User: One helical phenylalanine on my target, a DUF7674 family protein from Kitasatospora, meets every CDR loop of a nanobody. What surrounds it?

Target sequence: MSRPDWVERLFSVDPILGEDDADLGITLLLARIGTNFSSNIHSIPRESQREILGIAEEVLESGDEEEKAAIATGFLEEILKAWDEGFDLKSLWEFVGPRSRSFCLDWNEFSGVASPEWMHQGQ

Starting nanobody: QVQLQESGGGLVQPGGSLRLSCAASGDKGKIYSKGWYRQSPGKQRELVATINFAGITSHVYSVKGRFTISRENAKNAWYLQMNSLKPEDTGVYYCHARFLNGGESWGQGTQVTVSS

Computed backbone of the complex, before any changes:
Amino acid sequence: MSRPDWVERLFSVDPILGEDDADLGITLLLARIGTNFSSNIHSIPRESQREILGIAEEVLESGDEEEKAAIATGFLEEILKAWDEGFDLKSLWEFVGPRSRSFCLDWNEFSGVASPEWMHQGQ
Amino acid sequence: QVQLQESGGGLVQPGGSLRLSCAASGDKGKIYSKGWYRQSPGKQRELVATINFAGITSHVYSVKGRFTISRENAKNAWYLQMNSLKPEDTGVYYCHARFLNGGESWGQGTQVTVSS
């Protein structure tokens, strides 16, 4: 089963994101990428952080139903779980696009976490 | 304690349309995913479509382009618009809610029959 080309683009940004695993469905693959991204953020150059989050936003804008779910409930949800445990999402917020920001706010509302004021800034 | 009630089922000819509704009542907790399942006679209950807390939808391949899940959060309701109905869509349709804690709730089901 072939991956969408944006998955290959993600892996090409930085090898620390890992490698494709044909045994995983795309949402679980993106959850693993989210874990690798958040766990290794200090080893990823800022321009690469921007590019990774930019690809996520592009997929939320124009991807199909499965691709959007993989980004939202795989990649972004995993990053938000990491944030609940101390991951520094604030330092990346300028790279997080509007659809991605909307999901983060929806997750906080759903999970009962108060959204800090910086999540509402920089529309 | 969440109770789910379906409505909108019925008998329809092939090519026709129906709109199913699910109303949630009682202590509703925070619903992670709202959905529709169906069960044909002699078969296992199968997923049809879901919509989660962020509005992200999923439809099984056999209904893509024909069925659309939607929701109205203010009414604690969600819907399944079924177009271009086929005899193989015949079955009992159940609304379903999955909560953050992993708990689930099911409606009692509404019959959809697609026959000439």

Expert: That is target F110, numbering each chain sequentially rather than by an antibody scheme. It forms an aromatic patch with F103 and W107, near the small A69 and A72 and the acidic E65 and E77. All structures and binding outcomes here are computed, and none comes from an experiment.

User: What do the binder swaps Y32H, F53R and A54V do?

Expert: Binder Y32 hydrogen-bonds to target E77 and touches F110, F53 lies against F103, D106, W107 and F110, and A54 meets F103. Computed binding goes down sharply, with no reliable pose. Putting a charge into the aromatic patch is a plausible cause, though the swaps cannot be separated.

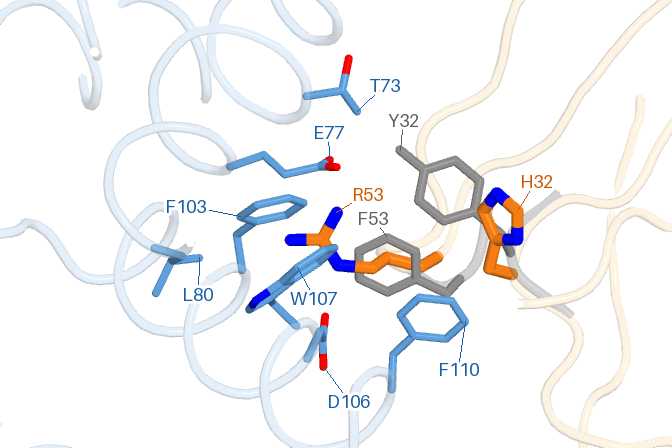
F53R and Y32H laid onto the earlier pose near target E77, W107 and F110, with old side chains gray, new ones orange and target residues blue. Dashes in these pictures mark polar contacts in a single prediction; only those that persist from model to model count as bonds in the text.

User: What about K30D with F53Y?

Expert: Binder K30, in CDR1, touches target F110 and hydrogen-bonds to the E109 backbone, while F53 covers the aromatic patch. Predicted binding is far weaker, and the placement is uncertain. Aspartate cannot donate lysine's hydrogen bond, and tyrosine's hydroxyl may fit poorly.

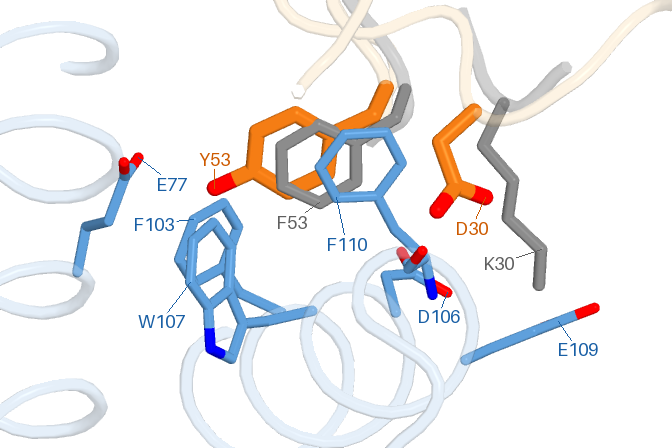
F53Y and K30D on the earlier pose, near target W107, E109 and F110.

User: And Y32H, N52R and I56L?

Expert: Binder Y32 bonds to target E77, N52 grazes T73, and I56 rests on A69, A72 and F103. The modelled interface deteriorates badly, leaving no dependable contacts. Histidine may fall short of E77, or arginine may crowd the helix.

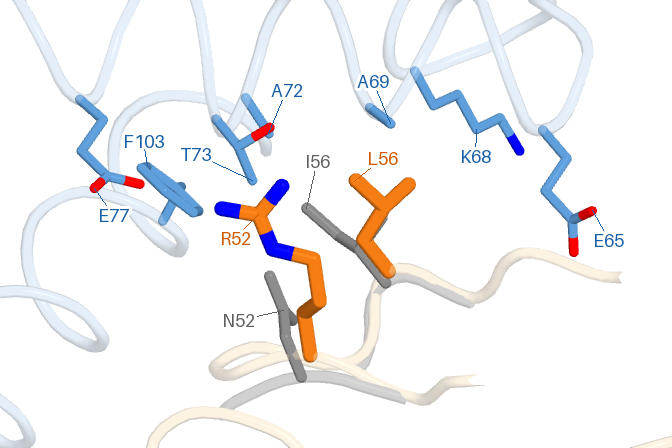
I56L and N52R on the earlier pose, near target A69, A72 and T73.

User: Suppose the rings trade places, with Y32F and F53Y?

Expert: Both original rings touch target F110, and Y32 also bonds to E77. This variant is predicted to be strongly deleterious and has no clear pose. It only removes one hydroxyl and adds another, so the position of polar groups seems important.

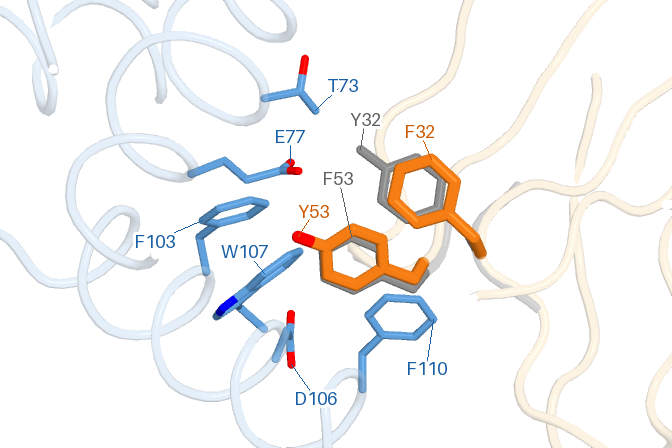
F53Y and Y32F on the earlier pose, near target E77, F103 and F110.

User: How do A54L and S58K fare?

Expert: In CDR2, A54 touches target F103, and S58 only brushes E65. Computed binding drops steeply. No trustworthy structure shows why, but leucine may be too bulky beside F103.

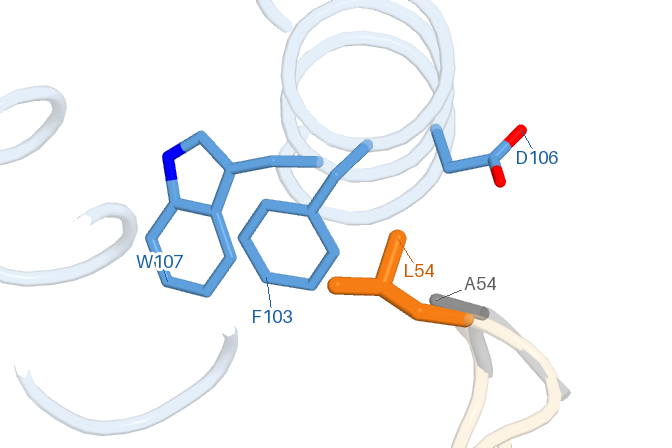
A54L on the earlier pose, near target F103, D106 and W107.

User: What happens with Y32F and H59Y?

Expert: Binder Y32 hydrogen-bonds to target E77, and H59 holds E65 through backbone and side chain. The pair is predicted to impair binding severely, with the pose unresolved. Disturbing the bonds to either glutamate could be responsible.

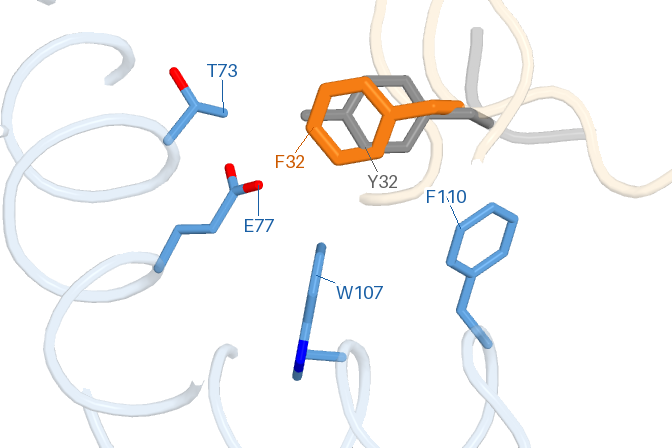
Y32F with target T73, E77, W107 and F110.

User: And S58T with G103A?

Expert: Binder S58 skims target E65, while binder G103, in CDR3, has no lasting contact. Predicted binding is stronger, so this variant replaces the starting design as the current lead. T58 makes a backbone hydrogen bond to E65, and A103 still has no steady partner. Both swaps may stiffen their loops, but neither can be credited alone.

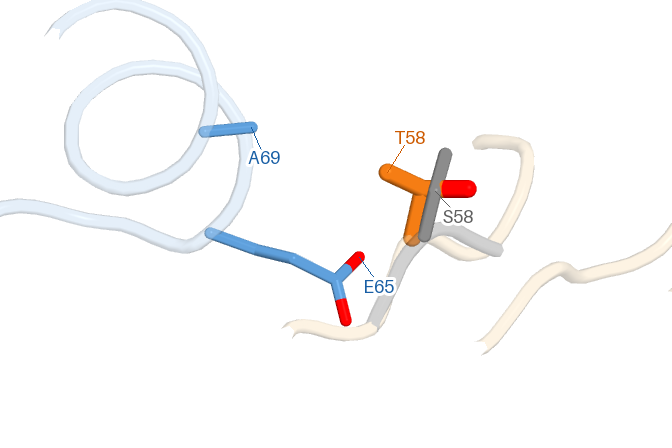
S58T with target E65 and A69.

User: What do F53L and I56F do to that lead?

Expert: Binder F53 spans the aromatic patch, and I56 touches target A69, A72 and F103. Computed binding goes down a long way, and no convincing pose emerges. Leucine may cover the patch too sparsely, though this pair cannot show what I56F does separately.

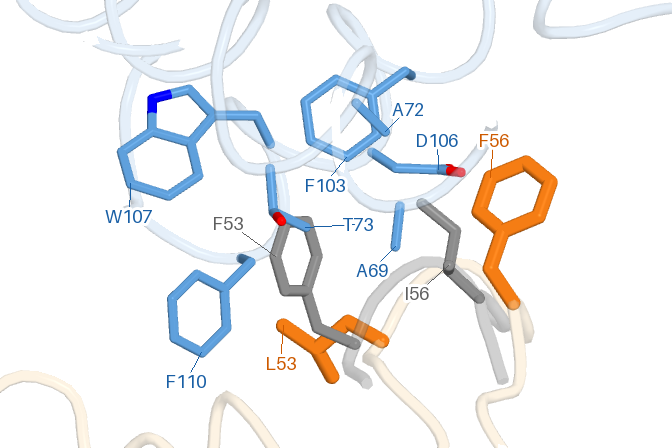
F53L and I56F on the earlier pose, near target A69, F103 and W107.

User: How about K30L and T57H?

Expert: In the current lead, K30 bonds to the backbone of target E109 and F110, and T57 bonds to E65. The swaps are predicted to be highly deleterious. The new contacts are uncertain, but leucine's side chain cannot hydrogen-bond, and histidine may not reproduce threonine's geometry.

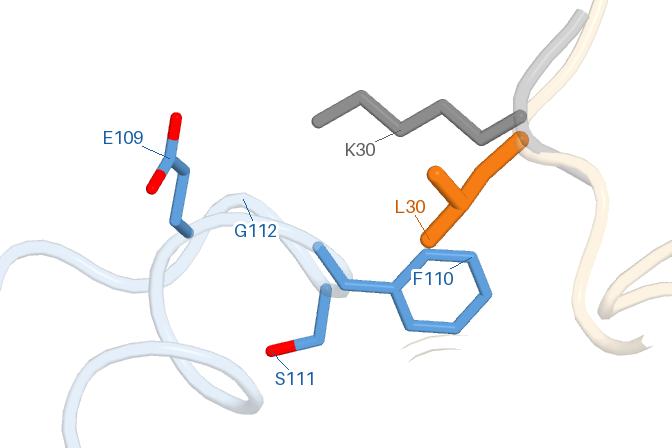
K30L on the earlier pose, near target E109, F110 and S111.

User: And I56F with R98L?

Expert: Binder I56 sits against target A69, A72 and F103, while R98, in CDR3, has no steady contact. The modelled interface improves, and both swaps enter the current lead. F56 keeps those partners and adds target L60 and K68, while binder L100 now reaches W107. The small alanines probably leave room for a ring, although R98L may help indirectly. This also casts suspicion on F53L in the earlier pairing.

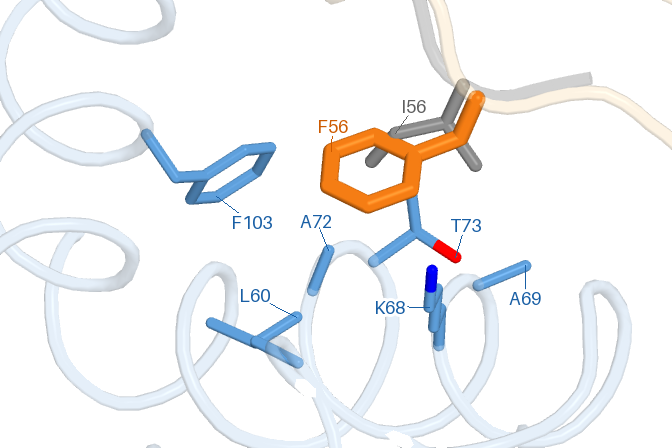
I56F with target L60, K68, A69, A72 and F103.

User: What comes of K30R, I31F and L100R?

Expert: Binder K30 bonds to the target backbone, I31 grazes F110, and L100 leans on W107 and F110. Predicted binding is much weaker, with no settled pose. Larger side chains may overcrowd the area around F110.

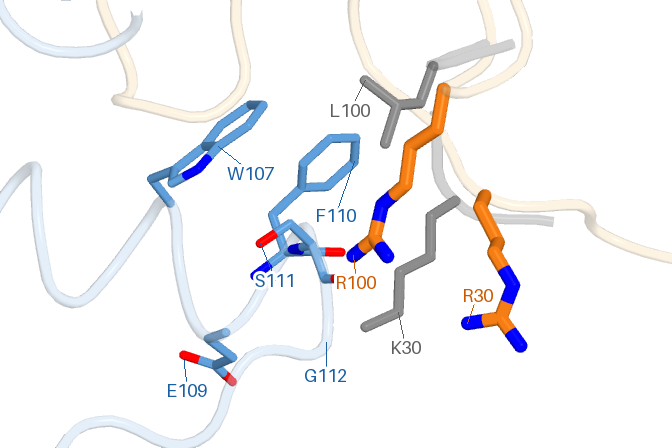
L100R and K30R on the earlier pose, near target W107, E109 and F110.

User: And F53M, F56W and T57H?

Expert: Binder F53 covers the aromatic patch, F56 lies over the target's alanines, and T57 bonds to E65. The modelled interface deteriorates greatly, and the binder cannot be placed reliably. Methionine lacks a flat ring, tryptophan may be too large, and histidine may lose the bond.

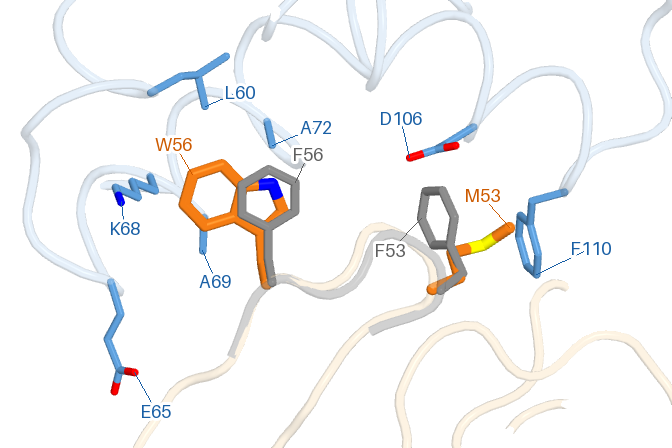
F56W and F53M on the earlier pose, near target L60, A69 and F110.

User: What about K28I, N52F and L100D?

Expert: Binder K28, in CDR1, has no stable contact, N52 brushes target T73, and L100 touches W107 and F110. Computed binding goes up, making this the current lead. F52 rests against A69 and T73, D100 keeps only F110, and I28 has no steady partner. Binder T58 gains target E66, while K30 loses its bond to E109. The new ring's coverage of the helix may outweigh the losses, but no variant isolates it.

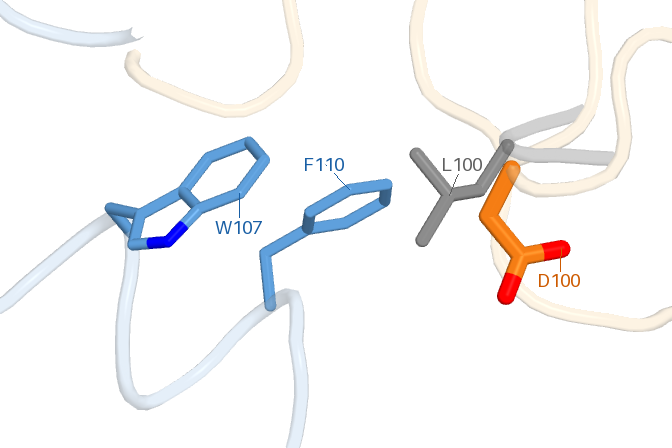
L100D with target W107 and F110.

User: How do Y32L and H59M turn out?

Expert: Binder Y32 now touches target T73, E77 and F110 and bonds to E77, while H59 bonds to E65. Together the swaps are predicted to impair binding heavily, leaving no credible pose. A likely reason is that neither new side chain can donate a hydrogen bond to glutamate.

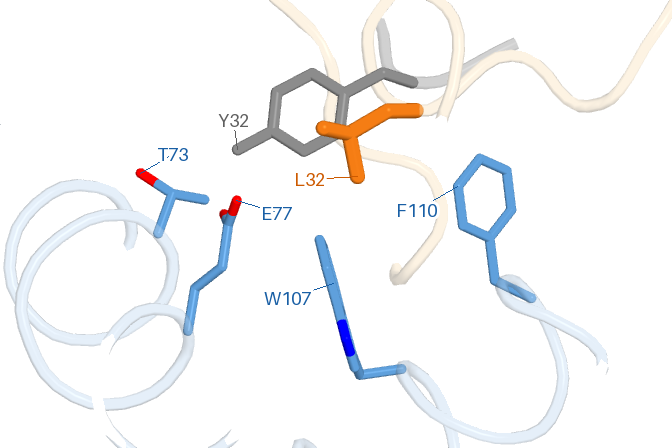
Y32L with target T73, E77, W107 and F110.

User: And F53W with T58Y?

Expert: Binder F53 occupies the aromatic patch, and T58 touches target E66. Predicted binding is far weaker, and the arrangement is unclear. Either larger side chain may exceed the space available.

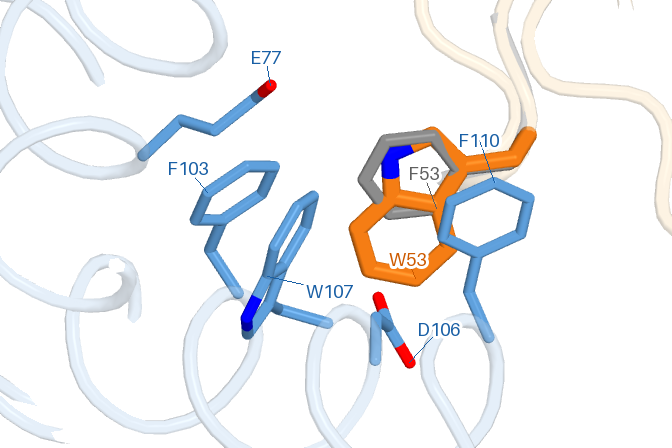
F53W on the earlier pose, near target F103, W107 and F110.

User: What do K30Q, F53M and D100V do?

Expert: All the original residues touch target F110, and K30 now bonds to the backbone of F110 and S111. Computed binding falls sharply, without a reliable pose. Losing the F53 ring or lysine's charge at the helix end could explain it.

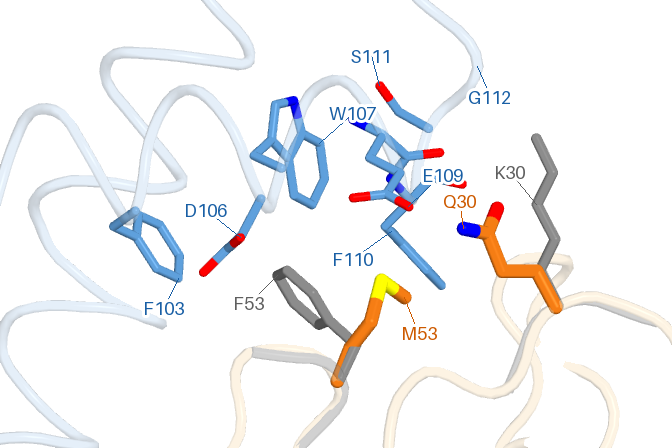
F53M and K30Q on the earlier pose, near target F103, F110 and S111.

User: Which design is best overall?

Expert: The current lead, carrying K28I, N52F, I56F, S58T, R98L, L100D and G103A. Its predicted binding is far stronger than the start's, and its confidently modelled interface includes a salt bridge from framework K64 to target E66.

Final nanobody: QVQLQESGGGLVQPGGSLRLSCAASGDIGKIYSKGWYRQSPGKQRELVATIFFAGFTTHVYSVKGRFTISRENAKNAWYLQMNSLKPEDTGVYYCHALFDNGAESWGQGTQVTVSS

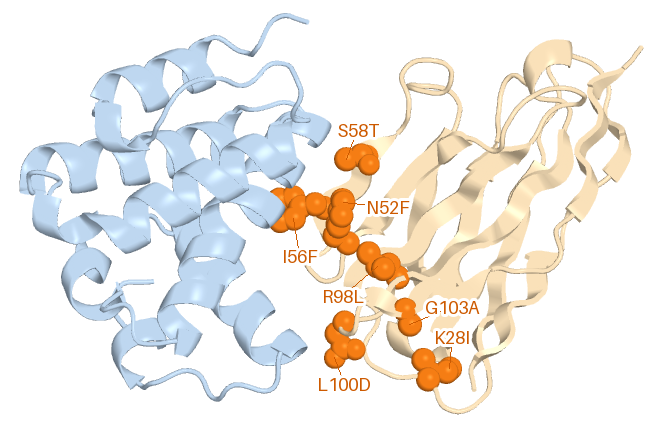
The final complex, with the target pale blue, the binder pale orange and changed side chains as orange spheres.

User: So what does this target want from a binder?

Expert: The predictions favor a phenylalanine-rich CDR2: F53 on the aromatic patch, F56 over target A69 and A72, and F52 against A69 and T73, with a small residue at binder position 54. Around that core they favor hydrogen-bond donors: K30 for the target backbone near F110, Y32 for E77, and T57 and H59 for E65.

They disfavor variants that replace those donors or F53, even with similar residues. Because the swaps always come in groups, these preferences are inferred, but the pattern favors keeping the polar anchors and adding rings where the helix has room.